The target is a bacterial ATP-cone domain-containing protein; the sequence used here may be just one domain of it.

Target sequence: MQAKLVNKVVIKRNGHVVDWDSFRIQTAVFKAAINGKYKDKPLHANMIANNVTKVVEKVIAELSFEKIEIETIQNQVIKQLNDFDKDVARDFLAYKTKQNIEQRH

Its site is mostly helical, with exposed hydrophobic side chains among polar ones, and takes in a short, charged loop. The binder is an antibody Fv with a heavy chain (HC) and a light chain (LC).

Starting design: VH: QITLKESGPTLVKPTQTLTLTCSFSGFSLSAADLAVGWIRQPPGKALEWLALIFSDDETAHTTSLKTRLTISKDTSKNQVVLTMTNMDPVDTATYYCARGRLDVEEIGIFFDIWGQGTTVTVSS VL: ELVLTQPPSVSAAPGQKVTISCSGSSSKFRHAQVSWYQQLPGTAPKLLIYDNNKRASGIPDRFSGSKSGTSATLGITGLQTGDEADYYCGTFEFPRFVIVFGGGTELTVL

A model of the two together, with the target as the first chain:
Amino acid sequence: MQAKLVNKVVIKRNGHVVDWDSFRIQTAVFKAAINGKYKDKPLHANMIANNVTKVVEKVIAELSFEKIEIETIQNQVIKQLNDFDKDVARDFLAYKTKQNIEQRH
Amino acid sequence: QITLKESGPTLVKPTQTLTLTCSFSGFSLSAADLAVGWIRQPPGKALEWLALIFSDDETAHTTSLKTRLTISKDTSKNQVVLTMTNMDPVDTATYYCARGRLDVEEIGIFFDIWGQGTTVTVSS
Amino acid sequence: ELVLTQPPSVSAAPGQKVTISCSGSSSKFRHAQVSWYQQLPGTAPKLLIYDNNKRASGIPDRFSGSKSGTSATLGITGLQTGDEADYYCGTFEFPRFVIVFGGGTELTVL
């Protein structure tokens, strides 16, 4: 799984290129869940983050493209969250919007 | 003042079940980012984390001992209980309970207040 | 599974500086937050440093922490005989959701 991702790079919105790092997905989903529906259930938030990350890794690894836009990754995360838990998908969208605002400051 | 104190038997025979109680004061295990954990230290050896429990009753355990460990709490009594089955002489150690904190932003857990520890000897 | 490696012992004279290292066995340690604990002889551990470089309440500024890549460091300046203790690094292994401690370092103040 991780071996197929080693050749993938992520193109951020500002055009910068970074290596693939599944930790970023795990962190973003965990924070969205723990700051939303599962604010008092850290281990359940972690289970959701692990399951979503595992499926997203599989989907991205099977793409022929080695350069992956950040939006493609985020859209896949939202898709997998909606299939898994629609409330966390809504929380993830809210978390992502809040983080974009804080980064502008 | 925040304190934690371990209590339970000091001598246990092999194969028996150990039950330890952590009694704490100066805080309640009600905030989502607080936990109580158990750490042991065999004589002259390193610290080994065993388990923790969050305010919502969710638990985590060290992988190697997961099938032998149960951790639970009684919030009304400010107590956390650790049960460890099938005790063996290699389990002889000082057992500590400690308050854990989850830093959600940095994704870290650390133990900021520790009990004095209780020494448990496992011997025939 | 993450293993934290510390030197078994270090020593320095009173007034000197010493550093204690903590190395992680996996590249995932790059993302981990390290805590440091002091254990004086016959006592329970005490938190010194959390989140790599933040001092716990009541800890003097001669104790410091840093982290770079897969290695973390505890620094102690102005060594005192009362600093003679065992020192442990610890970390939270995310996403496995387990806690790991290093093997400990015995500091001798000569």

Numbering runs sequentially along each chain and follows no antibody scheme. Binder residues are marked HC or LC, and unmarked residues, such as Phe30 and Leu43, belong to the target. All structures are computed, and each change in binding reflects how a structure prediction model rates the variant's interface, with nothing measured. Each round edits the incumbent, the best design so far, beginning with the starting design.

## Round 1: HC position 58

HC Glu58, in CDR-H2, lies against Lys41 and Leu43 and hydrogen-bonds to the backbone of Leu43 and His44. What follows from changing HC Glu58 to Tyr?

Prediction: The edit is predicted to destabilize the complex severely. The variant cannot be placed on the target with confidence, so its contacts are unknown. A bulky ring is probably a poor substitute for a carboxylate that accepts backbone hydrogen bonds.

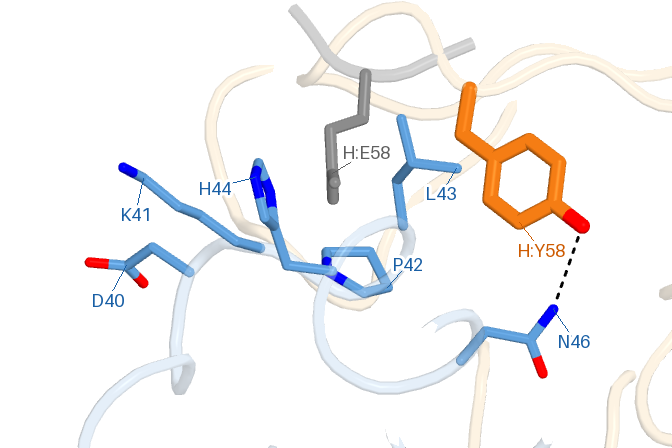
HC Glu58 to Tyr near Lys41, Leu43 and His44, with the old side chain gray, the new one orange and target residues blue. Throughout, dashed lines are the polar contacts of just the one model drawn; the discussion ignores those that don't recur across predictions.

## Round 2: LC position 94

In CDR-L3, LC Phe94 touches Phe23, Gln26 and Phe30. How does LC Phe94 to Met fare?

Prediction: It is predicted to be neutral, and the incumbent stays. Methionine keeps Gln26 and Phe30 but loses Phe23. Nearby, LC Pro95 leaves Gln26 and gains a backbone hydrogen bond to Asn50, while LC Phe97 loses Phe30. A flexible hydrophobic chain seems to cover enough of the ring's patch.

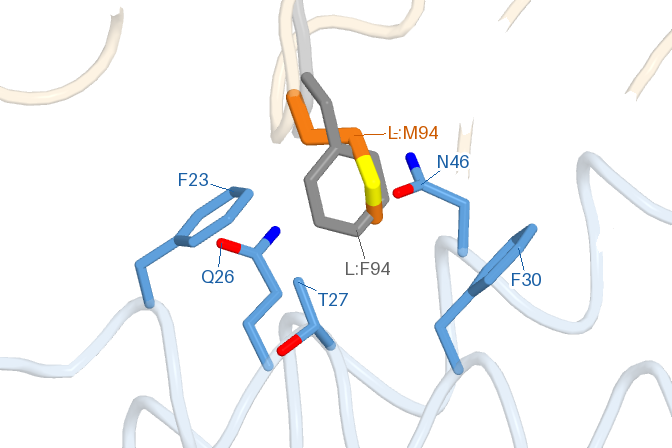
LC Phe94 to Met beside Phe23, Gln26 and Phe30.

## Round 3: LC position 94

LC Phe94 to Tyr adds a hydroxyl to the ring that meets Phe23, Gln26 and Phe30. Does it matter?

Prediction: The edit is expected neither to help nor to hurt, and it is not kept. Tyrosine retains those neighbors, reaches Thr27 and Asn46, and hydrogen-bonds to Gln26 and Asn46. The new bonds may only repay the cost of taking the hydroxyl out of water.

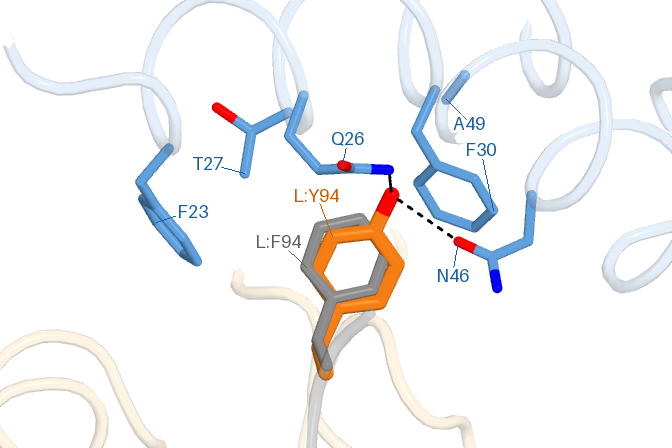
LC Phe94 to Tyr among Phe23, Gln26, Thr27, Phe30 and Asn46.

## Round 4: HC position 107

HC Ile107, in CDR-H3, rests on Thr27, Phe30 and Lys31. What is the effect of HC Ile107 to Lys?

Prediction: The calculation strongly disfavors it and yields no reliable binding arrangement. The likely trouble is that a positive charge replaces a hydrophobic contact with Phe30, right beside the target's own positive Lys31.

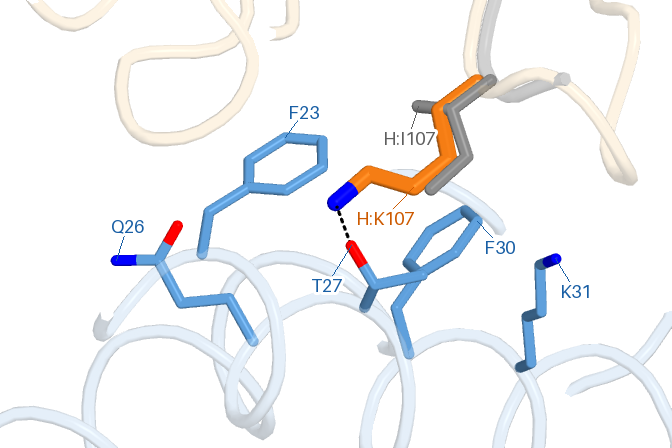
HC Ile107 to Lys with Thr27, Phe30 and Lys31.

## Round 5: HC position 58

HC Glu58 to Asp shortens the side chain that contacts Lys41 and Leu43 and bonds to the Leu43 and His44 backbone. How does the complex respond?

Prediction: Its predicted stability is about the same, so glutamate stays. Aspartate preserves these interactions and also touches Pro42. This suggests that the carboxylate matters more than its exact reach.

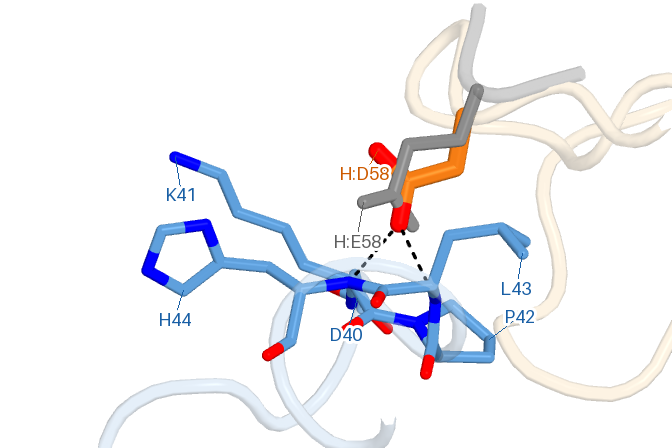
HC Glu58 to Asp alongside Lys41, Pro42, Leu43 and His44.

## Round 6: HC positions 54 and 60, LC position 31

In CDR-H2, HC Phe54 covers Pro42 and Leu43, and HC Ala60 grazes Leu43. LC His31, in CDR-L1, hydrogen-bonds to Asp21 and contacts Phe23. What happens with HC Phe54 to Leu, HC Ala60 to Val and LC His31 to Val together?

Prediction: The combination is predicted to be highly deleterious, and the modelled complex is too uncertain to read. Losing an aromatic ring, losing the Asp21 bond or crowding Leu43 could each contribute, but no single edit can be blamed.

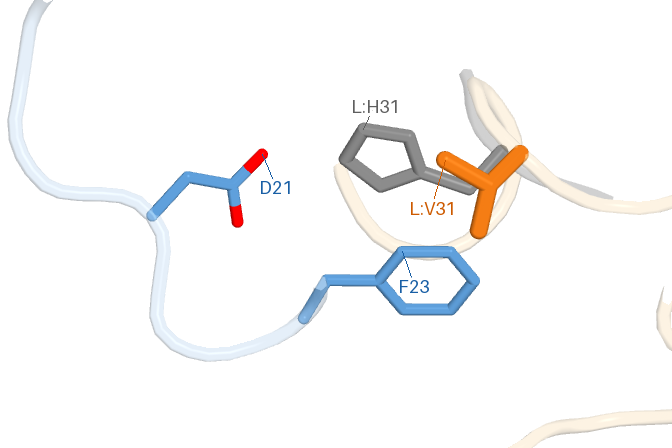
LC His31 to Val near Asp21 and Phe23, with the variant overlaid on the earlier design's pose.

## Round 7: HC position 56

HC Asp56, in CDR-H2, sits against the loop residues Asp40 and Lys41. What does HC Asp56 to Ala do?

Prediction: It is predicted to stabilize the complex greatly, and the variant becomes the incumbent. Alanine touches only Asp40, and elsewhere LC Phe97 loses Phe30, so added contact cannot explain the gain. More plausibly, removing a negative charge relieves repulsion from Asp40.

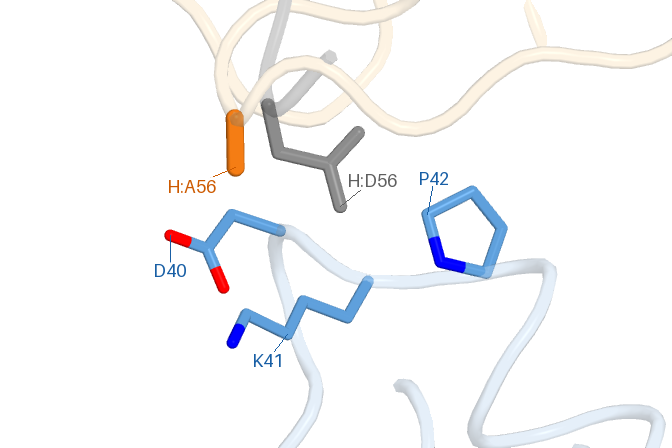
HC Asp56 to Ala next to Asp40, Lys41 and Pro42.

## Round 8: HC position 58

With HC Ala56 in place, HC Glu58 to Arg reverses the charge facing Lys41 and the Leu43 and His44 backbone. What is the result?

Prediction: Arginine is expected to hurt badly, and no trustworthy placement emerges. Its side chain cannot accept hydrogen bonds as a carboxylate does, and it may also repel Lys41.

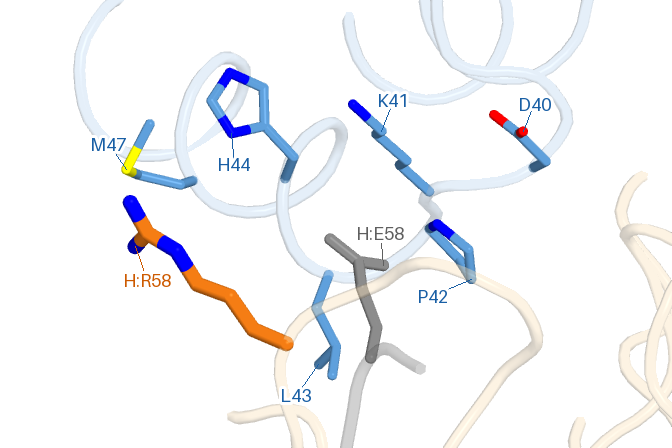
HC Glu58 to Arg near Lys41, Leu43 and His44.

## Round 9: HC position 58

HC Glu58 to Val puts a small hydrophobic group where glutamate meets Lys41, Leu43 and His44. How does it compare with the incumbent?

Prediction: Valine is heavily disfavored by the calculation, which leaves the binder's position uncertain. Of the replacements tried here, only aspartate is tolerated, pointing to the acid's bonds to the target backbone as the feature that counts.

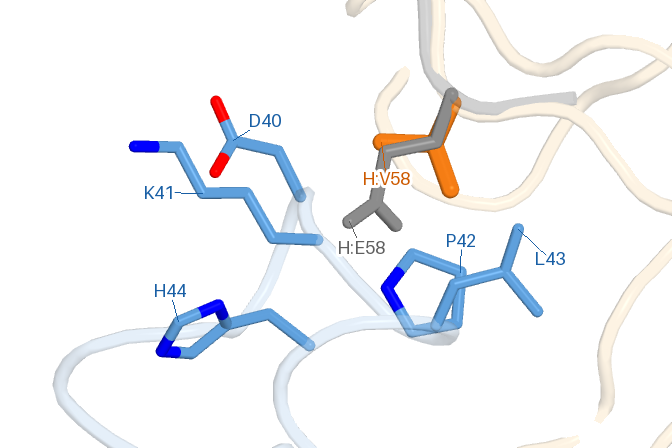
HC Glu58 to Val beside the target stretch from Asp40 to His44.

## Round 10: LC position 32

LC Ala32, in CDR-L1, makes no consistent contact with the target. What comes of LC Ala32 to Leu?

Prediction: The edit is predicted to be beneficial and joins HC Ala56 in the incumbent. Leucine reaches Phe23, probably covering an exposed aromatic surface that alanine is too short to meet.

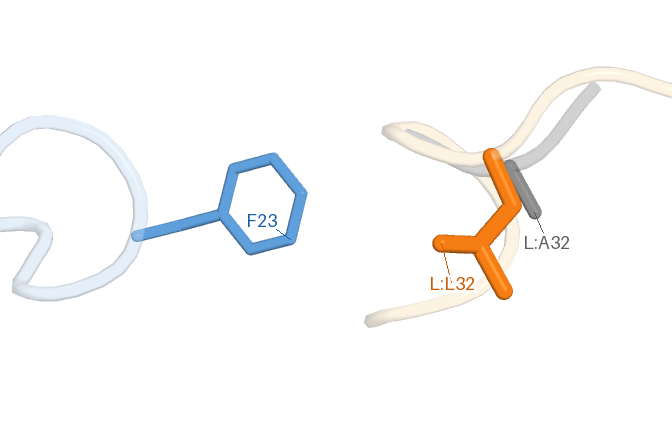
LC Ala32 to Leu with Phe23.

## Round 11: LC position 94

In the current incumbent, LC Phe94 contacts Phe23, Gln26, Thr27 and Phe30. How does LC Phe94 to Leu turn out?

Prediction: It is predicted to destabilize the complex and is set aside. Leucine holds only Phe23, and HC Ile107 loses Thr27. Methionine and tyrosine both keep Gln26 and Phe30, so leucine's failure to reach them in this setting may explain the difference.

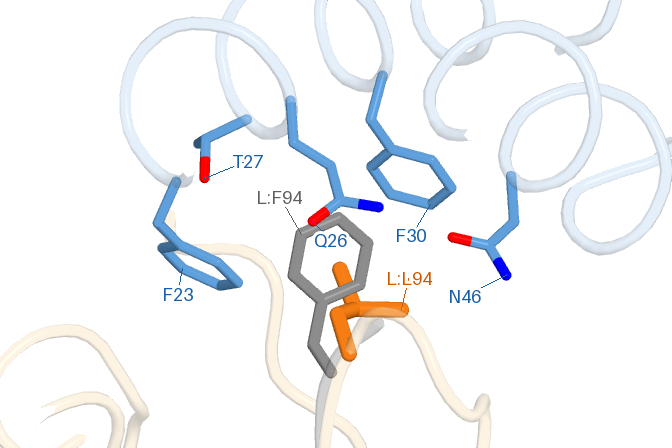
LC Phe94 to Leu near Phe23, Gln26, Thr27 and Phe30.

## Round 12: HC position 108, LC positions 94 and 95

HC Gly108, in CDR-H3, has no lasting target contact. LC Phe94 meets Phe23, Gln26, Thr27 and Phe30, while LC Pro95 touches Gln26 and makes a backbone hydrogen bond to Asn46. What is the joint effect of HC Gly108 to Asn, LC Phe94 to Leu and LC Pro95 to Lys?

Prediction: The set is favored by the calculation, and all three edits enter the incumbent. LC Leu94 now contacts Gln26, Phe30 and Asn46, with a backbone hydrogen bond to Asn46. The LC Lys95 backbone bonds to Asn46 and Asn50. HC Asn108 finds no steady partner on the target, and LC Leu32 loses Phe23.

Since LC Leu94 alone is disfavored, context appears to matter. Replacing proline may let CDR-L3 settle differently, but the gain cannot be assigned to one edit.

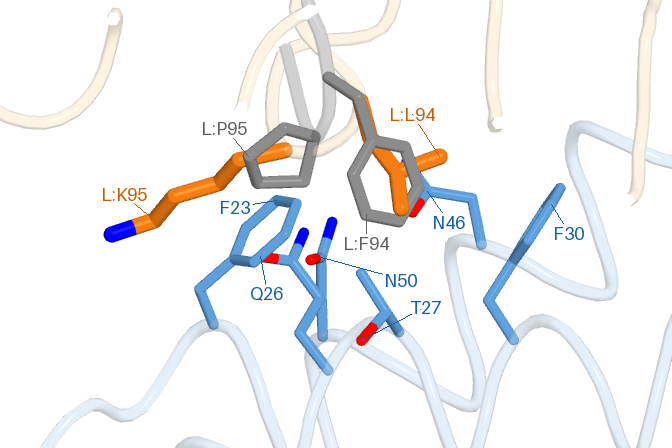
LC Phe94 to Leu and LC Pro95 to Lys among Gln26, Phe30, Asn46 and Asn50.

## Round 13: HC positions 58 and 105, LC position 97

HC Glu58 engages Lys41, Leu43 and His44. HC Glu105, in CDR-H3, holds Lys31 through a salt bridge and a backbone hydrogen bond. LC Phe97, in CDR-L3, spans Pro42, Leu43 and Asn46. How do HC Glu58 to Asp, HC Glu105 to Phe and LC Phe97 to Thr fare together?

Prediction: They are expected to hurt, and the incumbent stands. HC Asp58 keeps glutamate's contacts. HC Phe105 retains the backbone bond but not the salt bridge. LC Thr97 touches Leu43 and hydrogen-bonds to Asn46, but misses Pro42. Elsewhere, HC Leu52 and LC Phe92 gain Leu43, HC Ala56 gains Lys41, and LC Leu94 no longer lies against Phe30 or Asn46.

HC Asp58 alone is neutral in an earlier background, so suspicion falls on the other two edits, whose effects cannot be separated here.

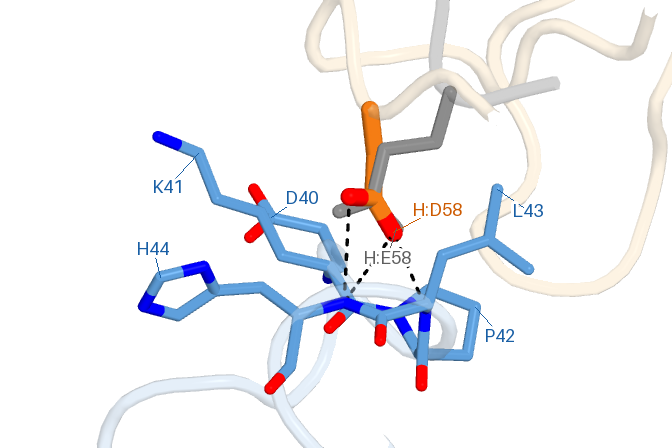
HC Glu58 to Asp with Lys41, Leu43 and His44.

## Round 14: HC position 59

HC Thr59, in CDR-H2, only brushes Leu43. What does HC Thr59 to Ile bring?

Prediction: The calculation shows no real preference, and threonine remains. Isoleucine has the same marginal contact, presumably lying too far out for its hydrophobic surface to be useful.

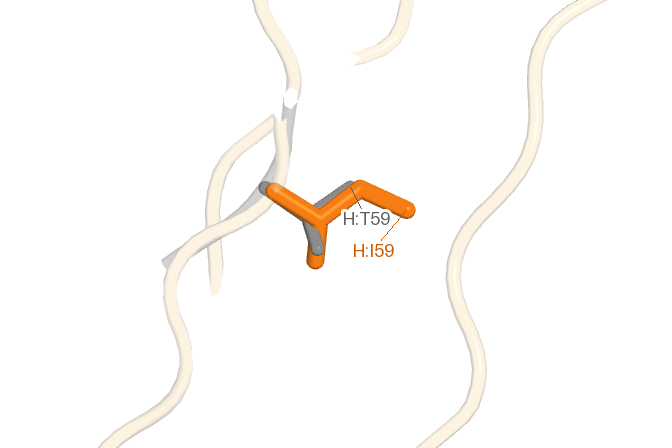
HC Thr59 to Ile, with no target residue near enough to draw.

## Round 15: LC position 97

LC Phe97 to Ile exchanges the ring over Pro42, Leu43 and Asn46 for a branched hydrophobic chain. What is the outcome?

Prediction: The edit is predicted to be strongly deleterious and is not kept. Isoleucine retains Leu43 and Asn46 but loses Pro42, as threonine does. The broad ring may be needed to span this patch, though one lost contact hardly explains so large a drop.

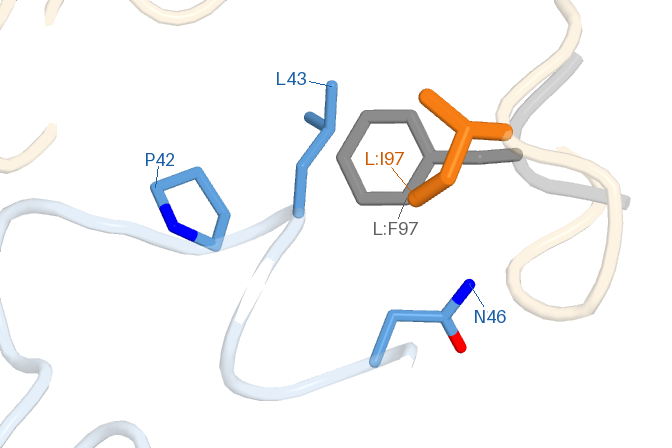
LC Phe97 to Ile beside Pro42, Leu43 and Asn46.

## What this target wants

The best design overall is the Round 12 variant, predicted to form a far more stable complex than the start. It carries HC Asp56 to Ala, HC Gly108 to Asn, LC Ala32 to Leu, LC Phe94 to Leu and LC Pro95 to Lys.

Final design: VH: QITLKESGPTLVKPTQTLTLTCSFSGFSLSAADLAVGWIRQPPGKALEWLALIFSADETAHTTSLKTRLTISKDTSKNQVVLTMTNMDPVDTATYYCARGRLDVEEINIFFDIWGQGTTVTVSS VL: ELVLTQPPSVSAAPGQKVTISCSGSSSKFRHLQVSWYQQLPGTAPKLLIYDNNKRASGIPDRFSGSKSGTSATLGITGLQTGDEADYYCGTFELKRFVIVFGGGTELTVL

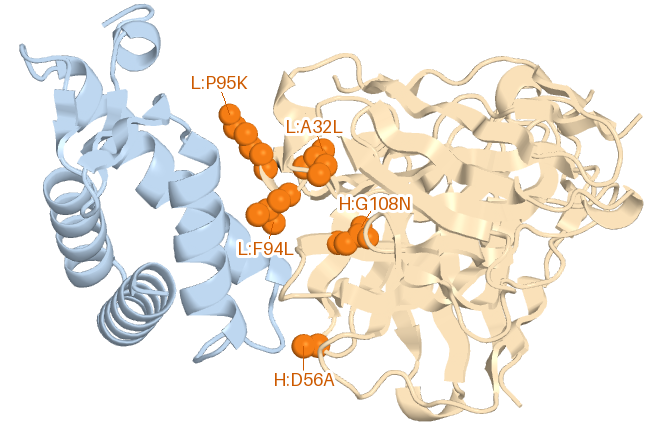
The whole final complex, with the target pale blue, the binder pale orange and side chains that differ from the start as orange spheres.

Along the stretch from Asp40 to Asn46, the predictions favor an acid at HC 58 to bond with the Leu43 and His44 backbone, a small uncharged residue at HC 56 beside Asp40, and phenylalanine at LC 97 over Pro42 and Leu43.

On the helix from Phe23 to Lys31, they favor hydrophobic isoleucine at HC 107, leucine over alanine at LC 32, and a largely nonpolar side chain at LC 94 that reaches Gln26 and Phe30. Leucine is favored at LC 94 only in the combination with LC Lys95 and HC Asn108, where the CDR-L3 backbone bonds to Asn46 and Asn50. HC Phe54, HC Glu105 and LC His31 also look worth keeping, although each is changed only alongside other edits.

The predictions argue against giving up the carboxylate at HC 58, keeping aspartate at HC 56, placing lysine at HC 107 or shrinking the ring at LC 97.